Designing a nanobody against a Clostridium metallo-hydrolase

The target is a putative metallo-hydrolase from Clostridium sp., possibly a single domain of it: MKFIEQRKMAFGKMKRADHFLKEGDEFIFSGKKVEIIETPGHSRGSLSYYVDGLLFSGDVLFQNSVGRTDLPGGNMEELLYSIKEKLMKLPGETRVFPGHGPETTLAMEKAFNGYLR

The starting nanobody, numbered sequentially rather than by an antibody scheme, is: QVQLQESGGGLEQPGGSLRLSCATSGVISSINVIGWYRQAPGKQRELVATFASNGRTSYADFVEGRFTISRDNAKNTVYLQMNGLRPEDTAVYYCHAIVRRRSDGSIDHYWGQGTQVTVSS

Modelled complex:
């Protein structure tokens, strides 16, 4: 099973409705409380989802990289603020599941991600 | 498999000092990130300090320069020097290690059993 893969697919579908979700909103998915974090910078409406020690970062944070910011609504300064001032406030052992690419952790990215220096 | 064993906790007065140790069963320099977390009763576990394999260190804001993490590769041990202790530093302190396996990129997490630090006036 890929509990993680099922969550990634479910949160991907929720991106279509992100105009109605805001930071601080909470909901229950599969019996777990999901915290919504507004993480603009890749796009103005980018959201990240934190549940049970897991962070689904979509196209915001990747292993050794960050989301592209050269499309409409992109802003690197805003993206780095979202990551450094919001996502990095979560526990360092938080497992990060990007929209694509390998799993990482907040602690690993803080230590090794060149974009976050 | 990495085993972690903390030591050095105890009772101290405000303003006092303690040095925590975390002995590892493996080569400590091959651990990608090793560090300290703490958990007070009824609170969420929170990061205190990390030491990365590239030598980079990091501290939580509440540390405010009072704690120092260091690594001794020959002894396979990481230390947390805690100065200027405050009552709010009272917690169980856990050593934590993160290793990304070369074979498949999987991330393994290892936790010690914890050592109690108590700061009371």

All structures and binding effects here are predicted by computer, and none is measured in a laboratory.

Q: True or false: relative to the template (the best design so far, here the starting nanobody), V33Y with I98F is predicted to favor binding.

A: False; it is predicted to disfavor binding strongly. In the template, V33 in CDR1 rests against target A107 and M108, and I98 in CDR3 against target T105 and M108. The variant has no reliable pose. Two aromatic rings may be too bulky around the same methionine, though neither can be blamed alone.

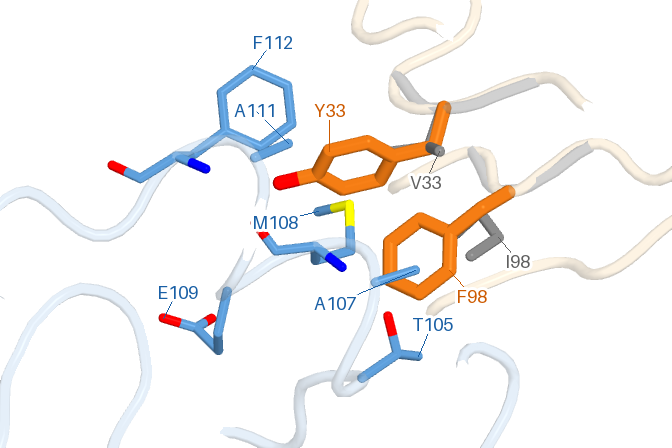
V33Y and I98F laid onto the template's pose near target T105, A107 and M108, with old side chains gray, new ones orange and target residues blue. Each close-up shows one of several predicted models, with close polar atoms joined by dashes; only those that persist from model to model count as bonds in the text.

Q: Is the R56H, I98V variant predicted to be affinity-enhancing, affinity-reducing or neutral?

A: Affinity-reducing, by a large predicted margin. R56 in CDR2 lies against target A111 and R117, despite sharing the latter's positive charge. Histidine should ease that repulsion but has less reach, while valine trims a carbon from I98. No dependable pose emerges to show which matters.

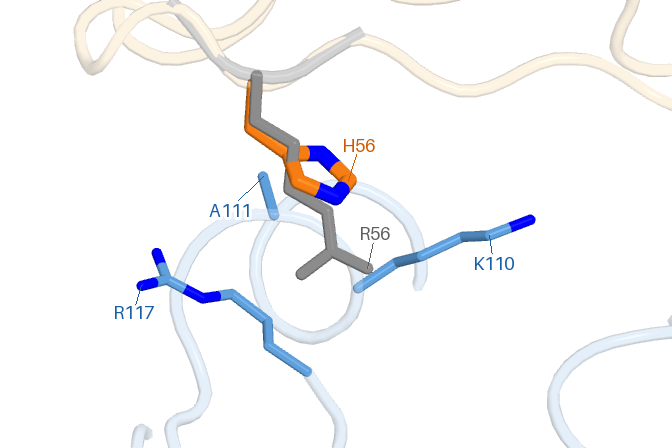
R56H beside target K110, A111 and R117.

Q: Assuming the A52R, S53V variant were built, would it be expected to beat the template?

A: Probably not; it is predicted to fall far short. In CDR2, little A52 sits against target F112, which S53 only grazes. The variant's placement is uncertain, but a long, charged arginine plausibly fits badly where a methyl group meets an aromatic ring.

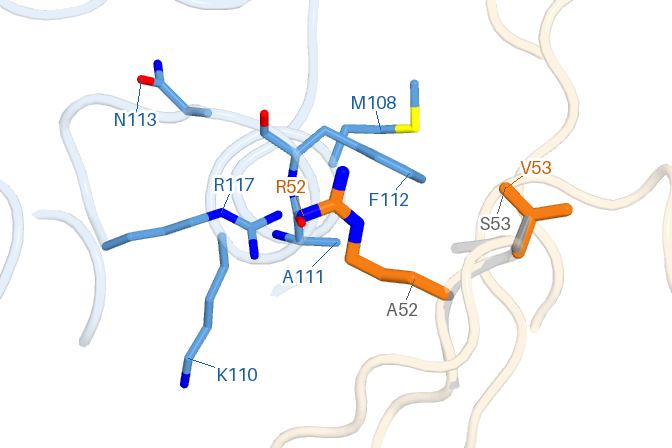
A52R and S53V laid onto the template's pose near target A111 and F112.

Q: Evaluate I107K with H109D: is the predicted binder better, worse or equivalent?

A: A much worse binder in the prediction, with no trustworthy pose. In CDR3, I107 lies along target E103, T104 and T105, and H109 touches target E93. Lysine gives up a branched, nonpolar surface, and aspartate could bring a negative charge close to that glutamate. Either might contribute.

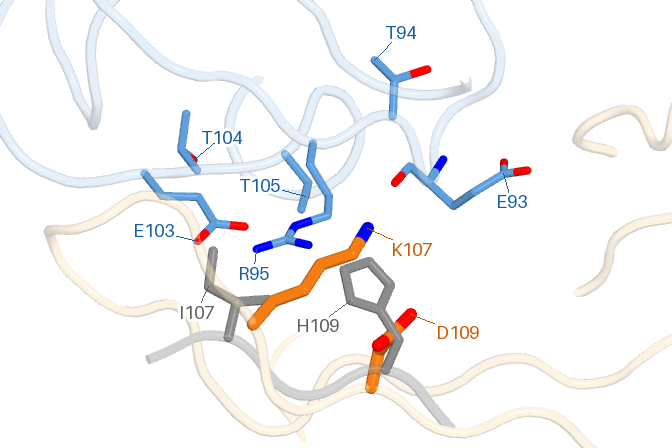
I107K and H109D laid onto the template's pose near target E93 and E103 to T105.

Q: Suppose someone swapped in I98L and I107A. Would that upgrade predicted binding?

A: No, it is a large predicted downgrade. Both binder isoleucines touch target T105, with I98 also reaching target M108. Leucine moves a branch and alanine removes most of a side chain, so staying nonpolar is apparently not enough. The variant cannot be placed with confidence.

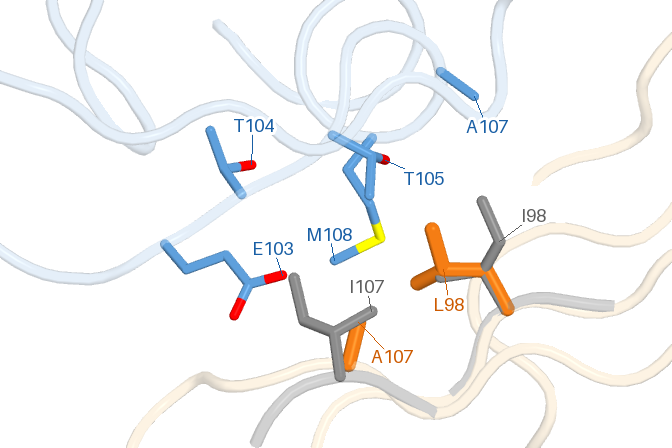
I98L and I107A laid onto the template's pose near target E103 to T105 and M108.

Q: Does R100N with H109W weaken or strengthen predicted binding?

A: It weakens predicted binding sharply. R100 in CDR3 contacts target Q63 and M108 and hydrogen-bonds to the backbone of target E103. Asparagine is probably too short to do the same, and tryptophan adds bulk where H109 meets target E93. Without a credible pose, both explanations are inferences.

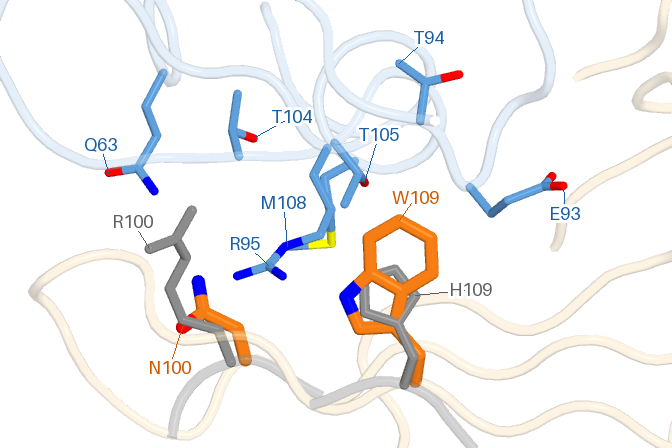
R100N and H109W with target Q63, E93, T104 and M108.

Q: True or false: relative to the template, I98V with I107D is predicted to favor binding.

A: False; predicted binding suffers greatly, and no firm pose is found. Valine is a modest trim beside target T105 and M108. Aspartate is the more drastic change, replacing the nonpolar contact of binder I107 with a negative charge near target E103, which makes it the likelier suspect.

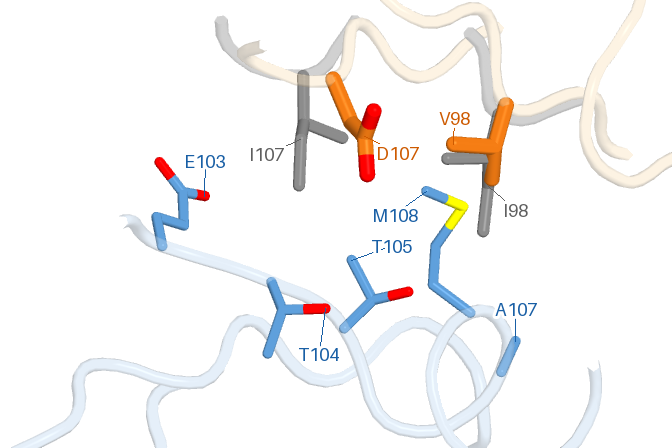
I98V and I107D laid onto the template's pose near target E103 to T105 and M108.

Q: How would you classify the predicted effect of V33L with S58E: affinity-enhancing, affinity-reducing or neutral?

A: Affinity-enhancing in the prediction, so both mutations enter the template. L33 keeps valine's contacts with target A107 and M108, and its extra carbon may fill that nonpolar helical patch better. E58 in CDR2 stays against target K110 but loses serine's hydrogen bond. The opposite charges may help, although no salt bridge appears.

Elsewhere, the backbone of binder G105 gains a hydrogen bond to target Q63. Binder H96 leaves target E93, I107 leaves target T105, and R100 loses its bond to target E103. These mixed changes do not single out a cause.

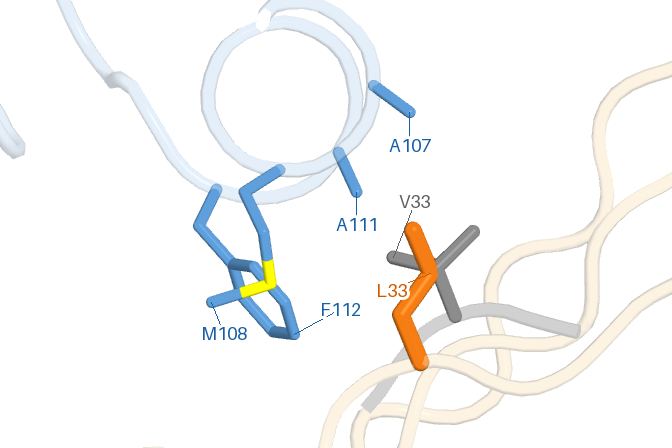
V33L beside target A107, M108, A111 and F112.

Q: If the S53I, I107P variant were built, would it be expected to outperform the template?

A: Probably not; the prediction leaves it far behind, without a settled pose. Binder S53 makes only glancing contact with target F112, whereas I107 still rests on target E103 and T104. Proline shortens that side chain and constrains the backbone, which could distort CDR3.

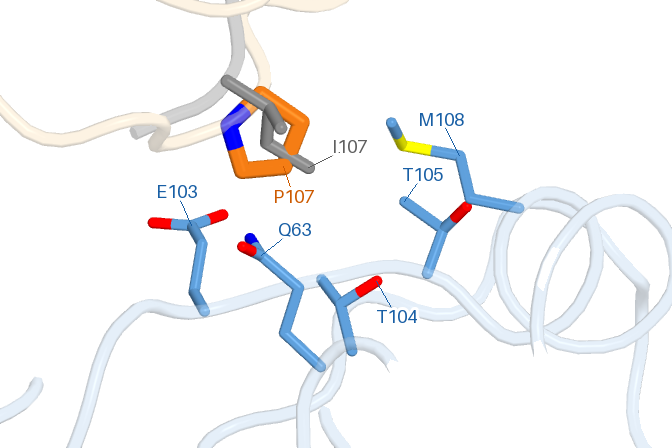
I107P beside target E103, T104 and T105.

Q: Does I98S with D104P give a better, worse or equivalent predicted binder?

A: A far worse predicted binder. Small, polar serine is a poor substitute for I98 against target T105 and M108. Binder D104 only brushes target P102, but proline there could reshape CDR3. The pose is too uncertain to separate these possibilities.

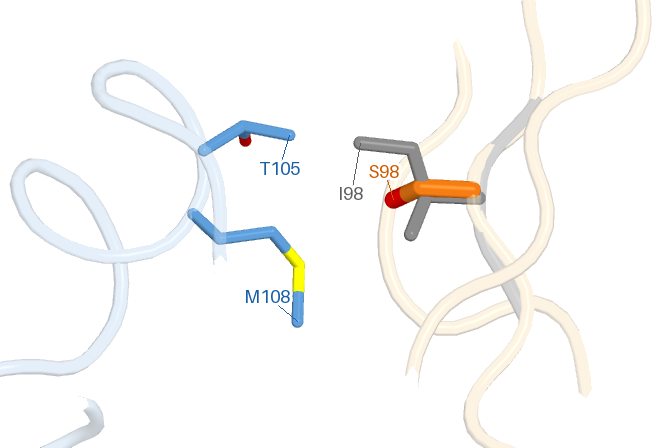
I98S laid onto the template's pose near target T105 and M108.

Q: Suppose S106G and H109Q were swapped in. Would predicted binding get an upgrade?

A: Yes, a predicted upgrade, and both are carried forward. By now H109 only skims target R95, E103 and T105, whereas Q109 hydrogen-bonds to the backbone of target E93, a job that suits a flexible, neutral amide. Binder position 106 stays peripheral, shifting from target P102 toward E103, so glycine may act through loop shape.

Framework R45 also gains a salt bridge with target E93, framework Y37 gains contact with target G92, and R100 recovers its bond to target E103. Binder G105 loses its bond to target Q63. The credit belongs to the pair.

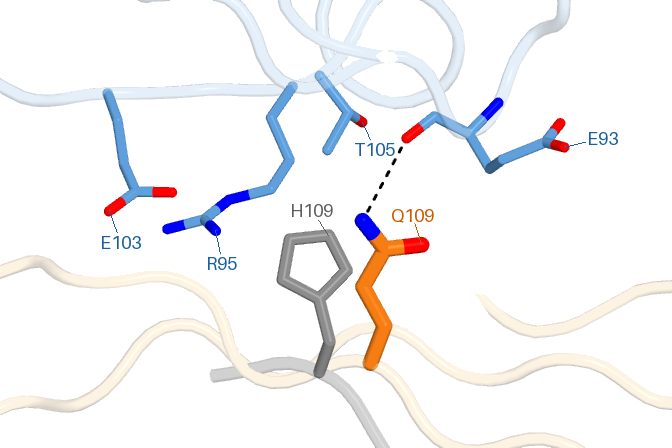
H109Q with target E93, R95, E103 and T105.

Q: Is N54L with Y59F predicted to weaken or strengthen binding?

A: The pair is predicted to weaken it greatly. In CDR2, N54 lies against target F112, and Y59 is at the fringe of target K110. Neither replacement holds a lasting contact, and binder R56 comes away from target A111. Leucine might seem a natural partner for phenylalanine, but asparagine may be supporting the shape of the loop.

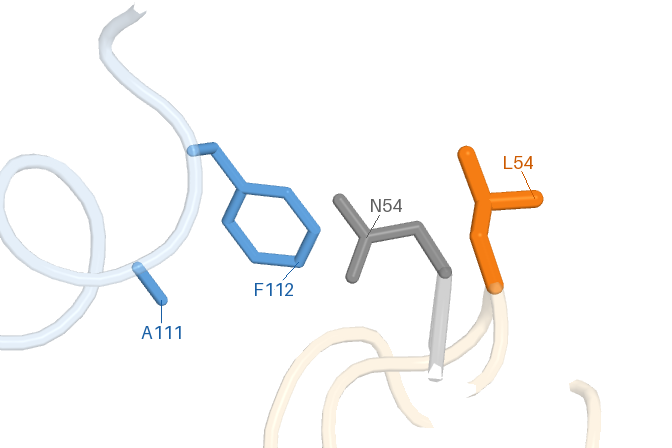
N54L beside target A111 and F112.

Q: True or false: L33S with G105D would improve on the template's predicted binding.

A: False; predicted binding falls steeply, and no convincing pose remains. Serine removes most of the nonpolar surface that L33 offers target A107 and M108. Binder G105 sits at the edge of target P102 and E103, where aspartate could add repulsion and restrict the loop.

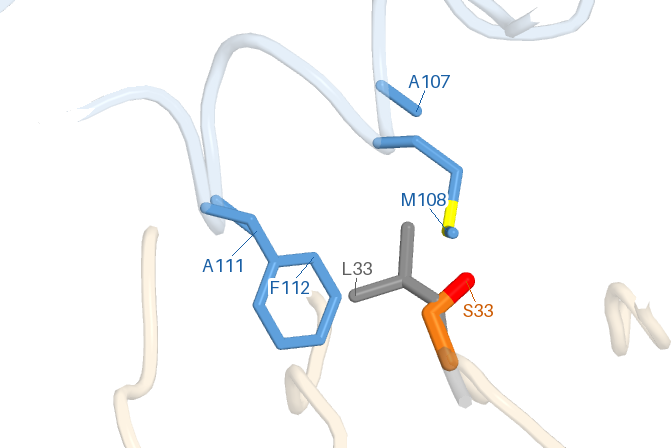
L33S laid onto the template's pose near target A107, M108 and F112.

Q: Would you class L33A with G106L as affinity-enhancing, affinity-reducing or neutral in the prediction?

A: Strongly affinity-reducing, as predicted, again with no secure pose. Alanine is nonpolar but may be too short to cover target A107 and M108 as L33 does. Leucine also replaces a flexible glycine near target E103, so the case for size at binder position 33 is only suggestive.

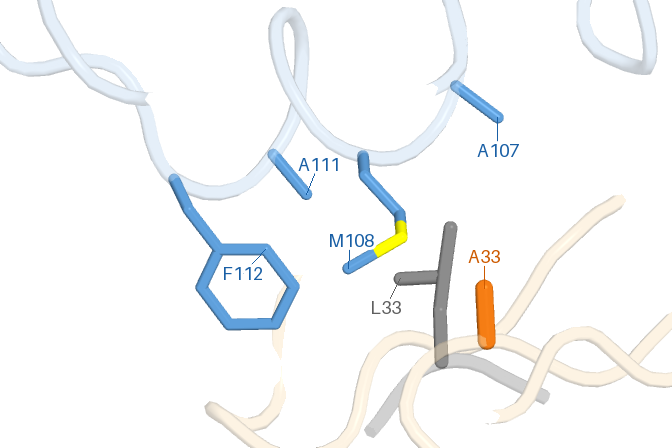
L33A beside target A107, M108 and F112.

Q: Assuming the Y59F, I98V variant were built, would it be expected to beat the template?

A: Most likely, yes; it is predicted to bind better, and both mutations join the template. Binder F59 remains marginal to target K110, while V98 keeps contact with target M108 and gives up T105. These contacts do not explain the gain. Both mutations appeared earlier in losing pairs, so those losses may reflect their partners or, for I98V, the older template.

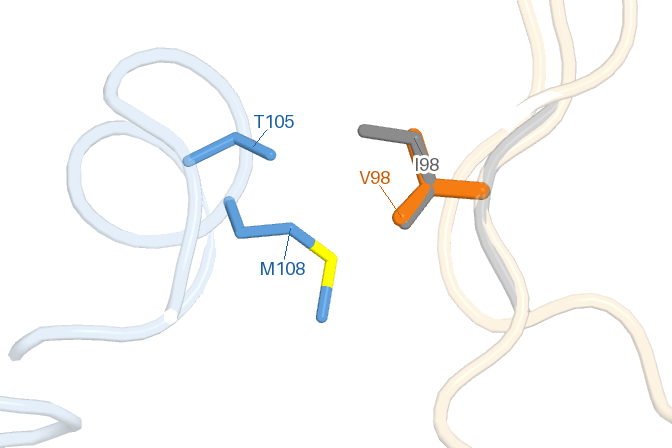
I98V beside target T105 and M108.

Q: Evaluate F59E with R100A: better, worse or equivalent in predicted binding?

A: Much worse in predicted binding. R100 now touches target Q63 and hydrogen-bonds to both target T104 and the backbone of E103. Alanine's side chain can do none of this, making it a likelier cause than the new charge at binder position 59, which hardly meets target K110. The variant has no reliable pose to confirm it.

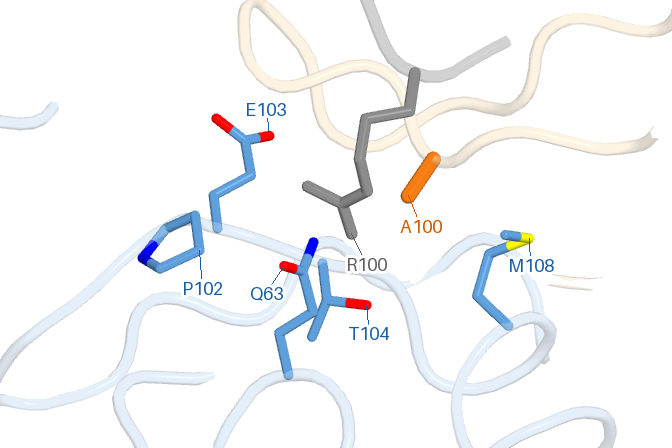
R100A with target Q63, E103 and T104.

Q: Suppose someone introduced N54F and G106H. Would that be a predicted upgrade?

A: No, a predicted downgrade, though milder than the earlier ones. F54 touches target F112 as asparagine does, and H106 grazes target E103 as glycine does, so the contacts offer no explanation. Both original residues tolerate unusual backbone angles, and replacing them may strain the binder's loops.

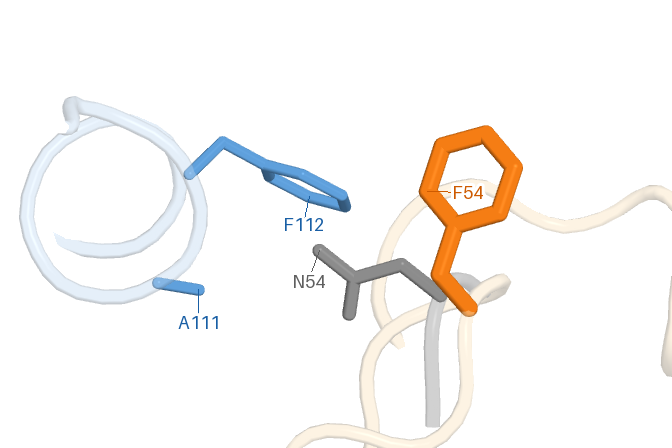
N54F beside target A111 and F112.

Q: Does S53V with I107Y weaken or strengthen predicted binding?

A: It weakens predicted binding by a wide margin. Binder V53 loses serine's faint contact with target F112. Y107 leaves target E103 and T104 to lie against Q63, M108 and F112 and hydrogen-bond to N64, and binder E58 forms a salt bridge with target K110. However, R100 loses its contact with target Q63 and both hydrogen bonds. The tyrosine seems to displace the arginine, and the new contacts apparently do not compensate.

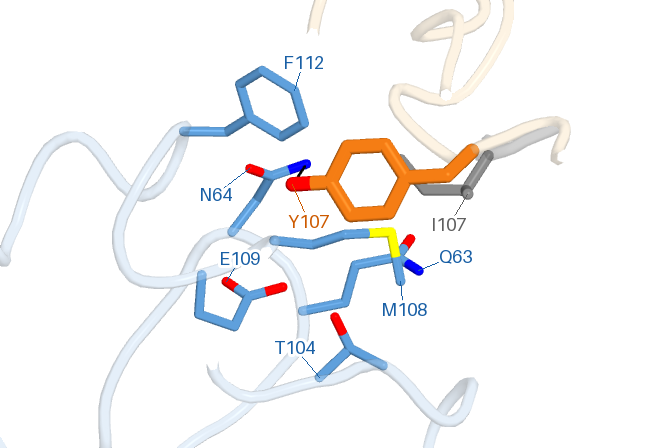
I107Y near target Q63, N64, M108 and F112, with the old binder laid onto the new pose.

Q: True or false: relative to the template, N32W with V98I is predicted to favor binding.

A: False; it is predicted to disfavor binding heavily. N32 in CDR1 rests on target M108, whereas W32 only brushes M108 and F112. Binder I98 regains target T105, I31 reaches target F112, N54 bonds to the backbone of target A111, and E58 forms a salt bridge with target K110.

Against that, binder L33 loses target M108, and Y37 and R100 lose their hydrogen bonds to the backbones of target E93 and E103. Since earlier templates accommodate I98, the bulky tryptophan is the likelier source of disruption.

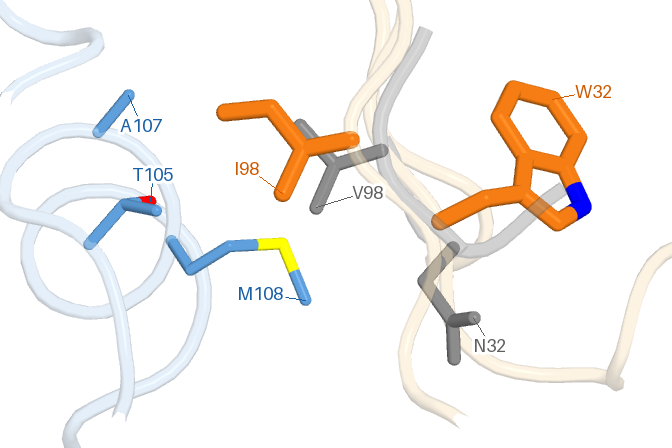
N32W and V98I near target T105, A107 and M108.

The best design overall carries V33L, S58E, Y59F, I98V, S106G and H109Q. It has a confidently modelled interface and is predicted to bind far better than the start.

Its sequence is: QVQLQESGGGLEQPGGSLRLSCATSGVISSINLIGWYRQAPGKQRELVATFASNGRTEFADFVEGRFTISRDNAKNTVYLQMNGLRPEDTAVYYCHAVVRRRSDGGIDQYWGQGTQVTVSS

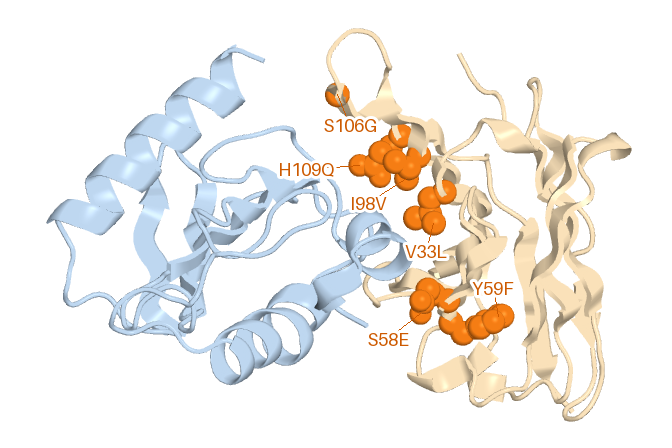
The final complex, with the target pale blue, the binder pale orange and side chains that differ from the start as orange spheres.

On the target's helix, the predictions favor medium-sized aliphatic side chains, with binder L33 against A107 and M108 and binder V98 against M108, alongside the modest N32. Target F112 is met by the compact A52 and N54. Binder E58 rests on target K110, and R56 stays against target R117 despite their like charges.

On the target's loops, the predictions favor well-placed polar groups. Binder R100 supplies the reach to bond with target E103 and T104, while I107 lies against the same residues. Target E93 takes backbone hydrogen bonds from binder Y37 and Q109, a salt bridge from R45 and contact from W111, so the framework carries part of the interface.

The predictions argue against aromatic bulk at binder positions 32, 33 and 98, very small side chains at 33 and 98, arginine at 52, larger nonpolar residues at 53 and 54, shortening R100, and replacing I107. Because every trial changes two residues, these lessons are inferred from pairs. Overall, small refinements that preserve the main contacts fare best in the predictions.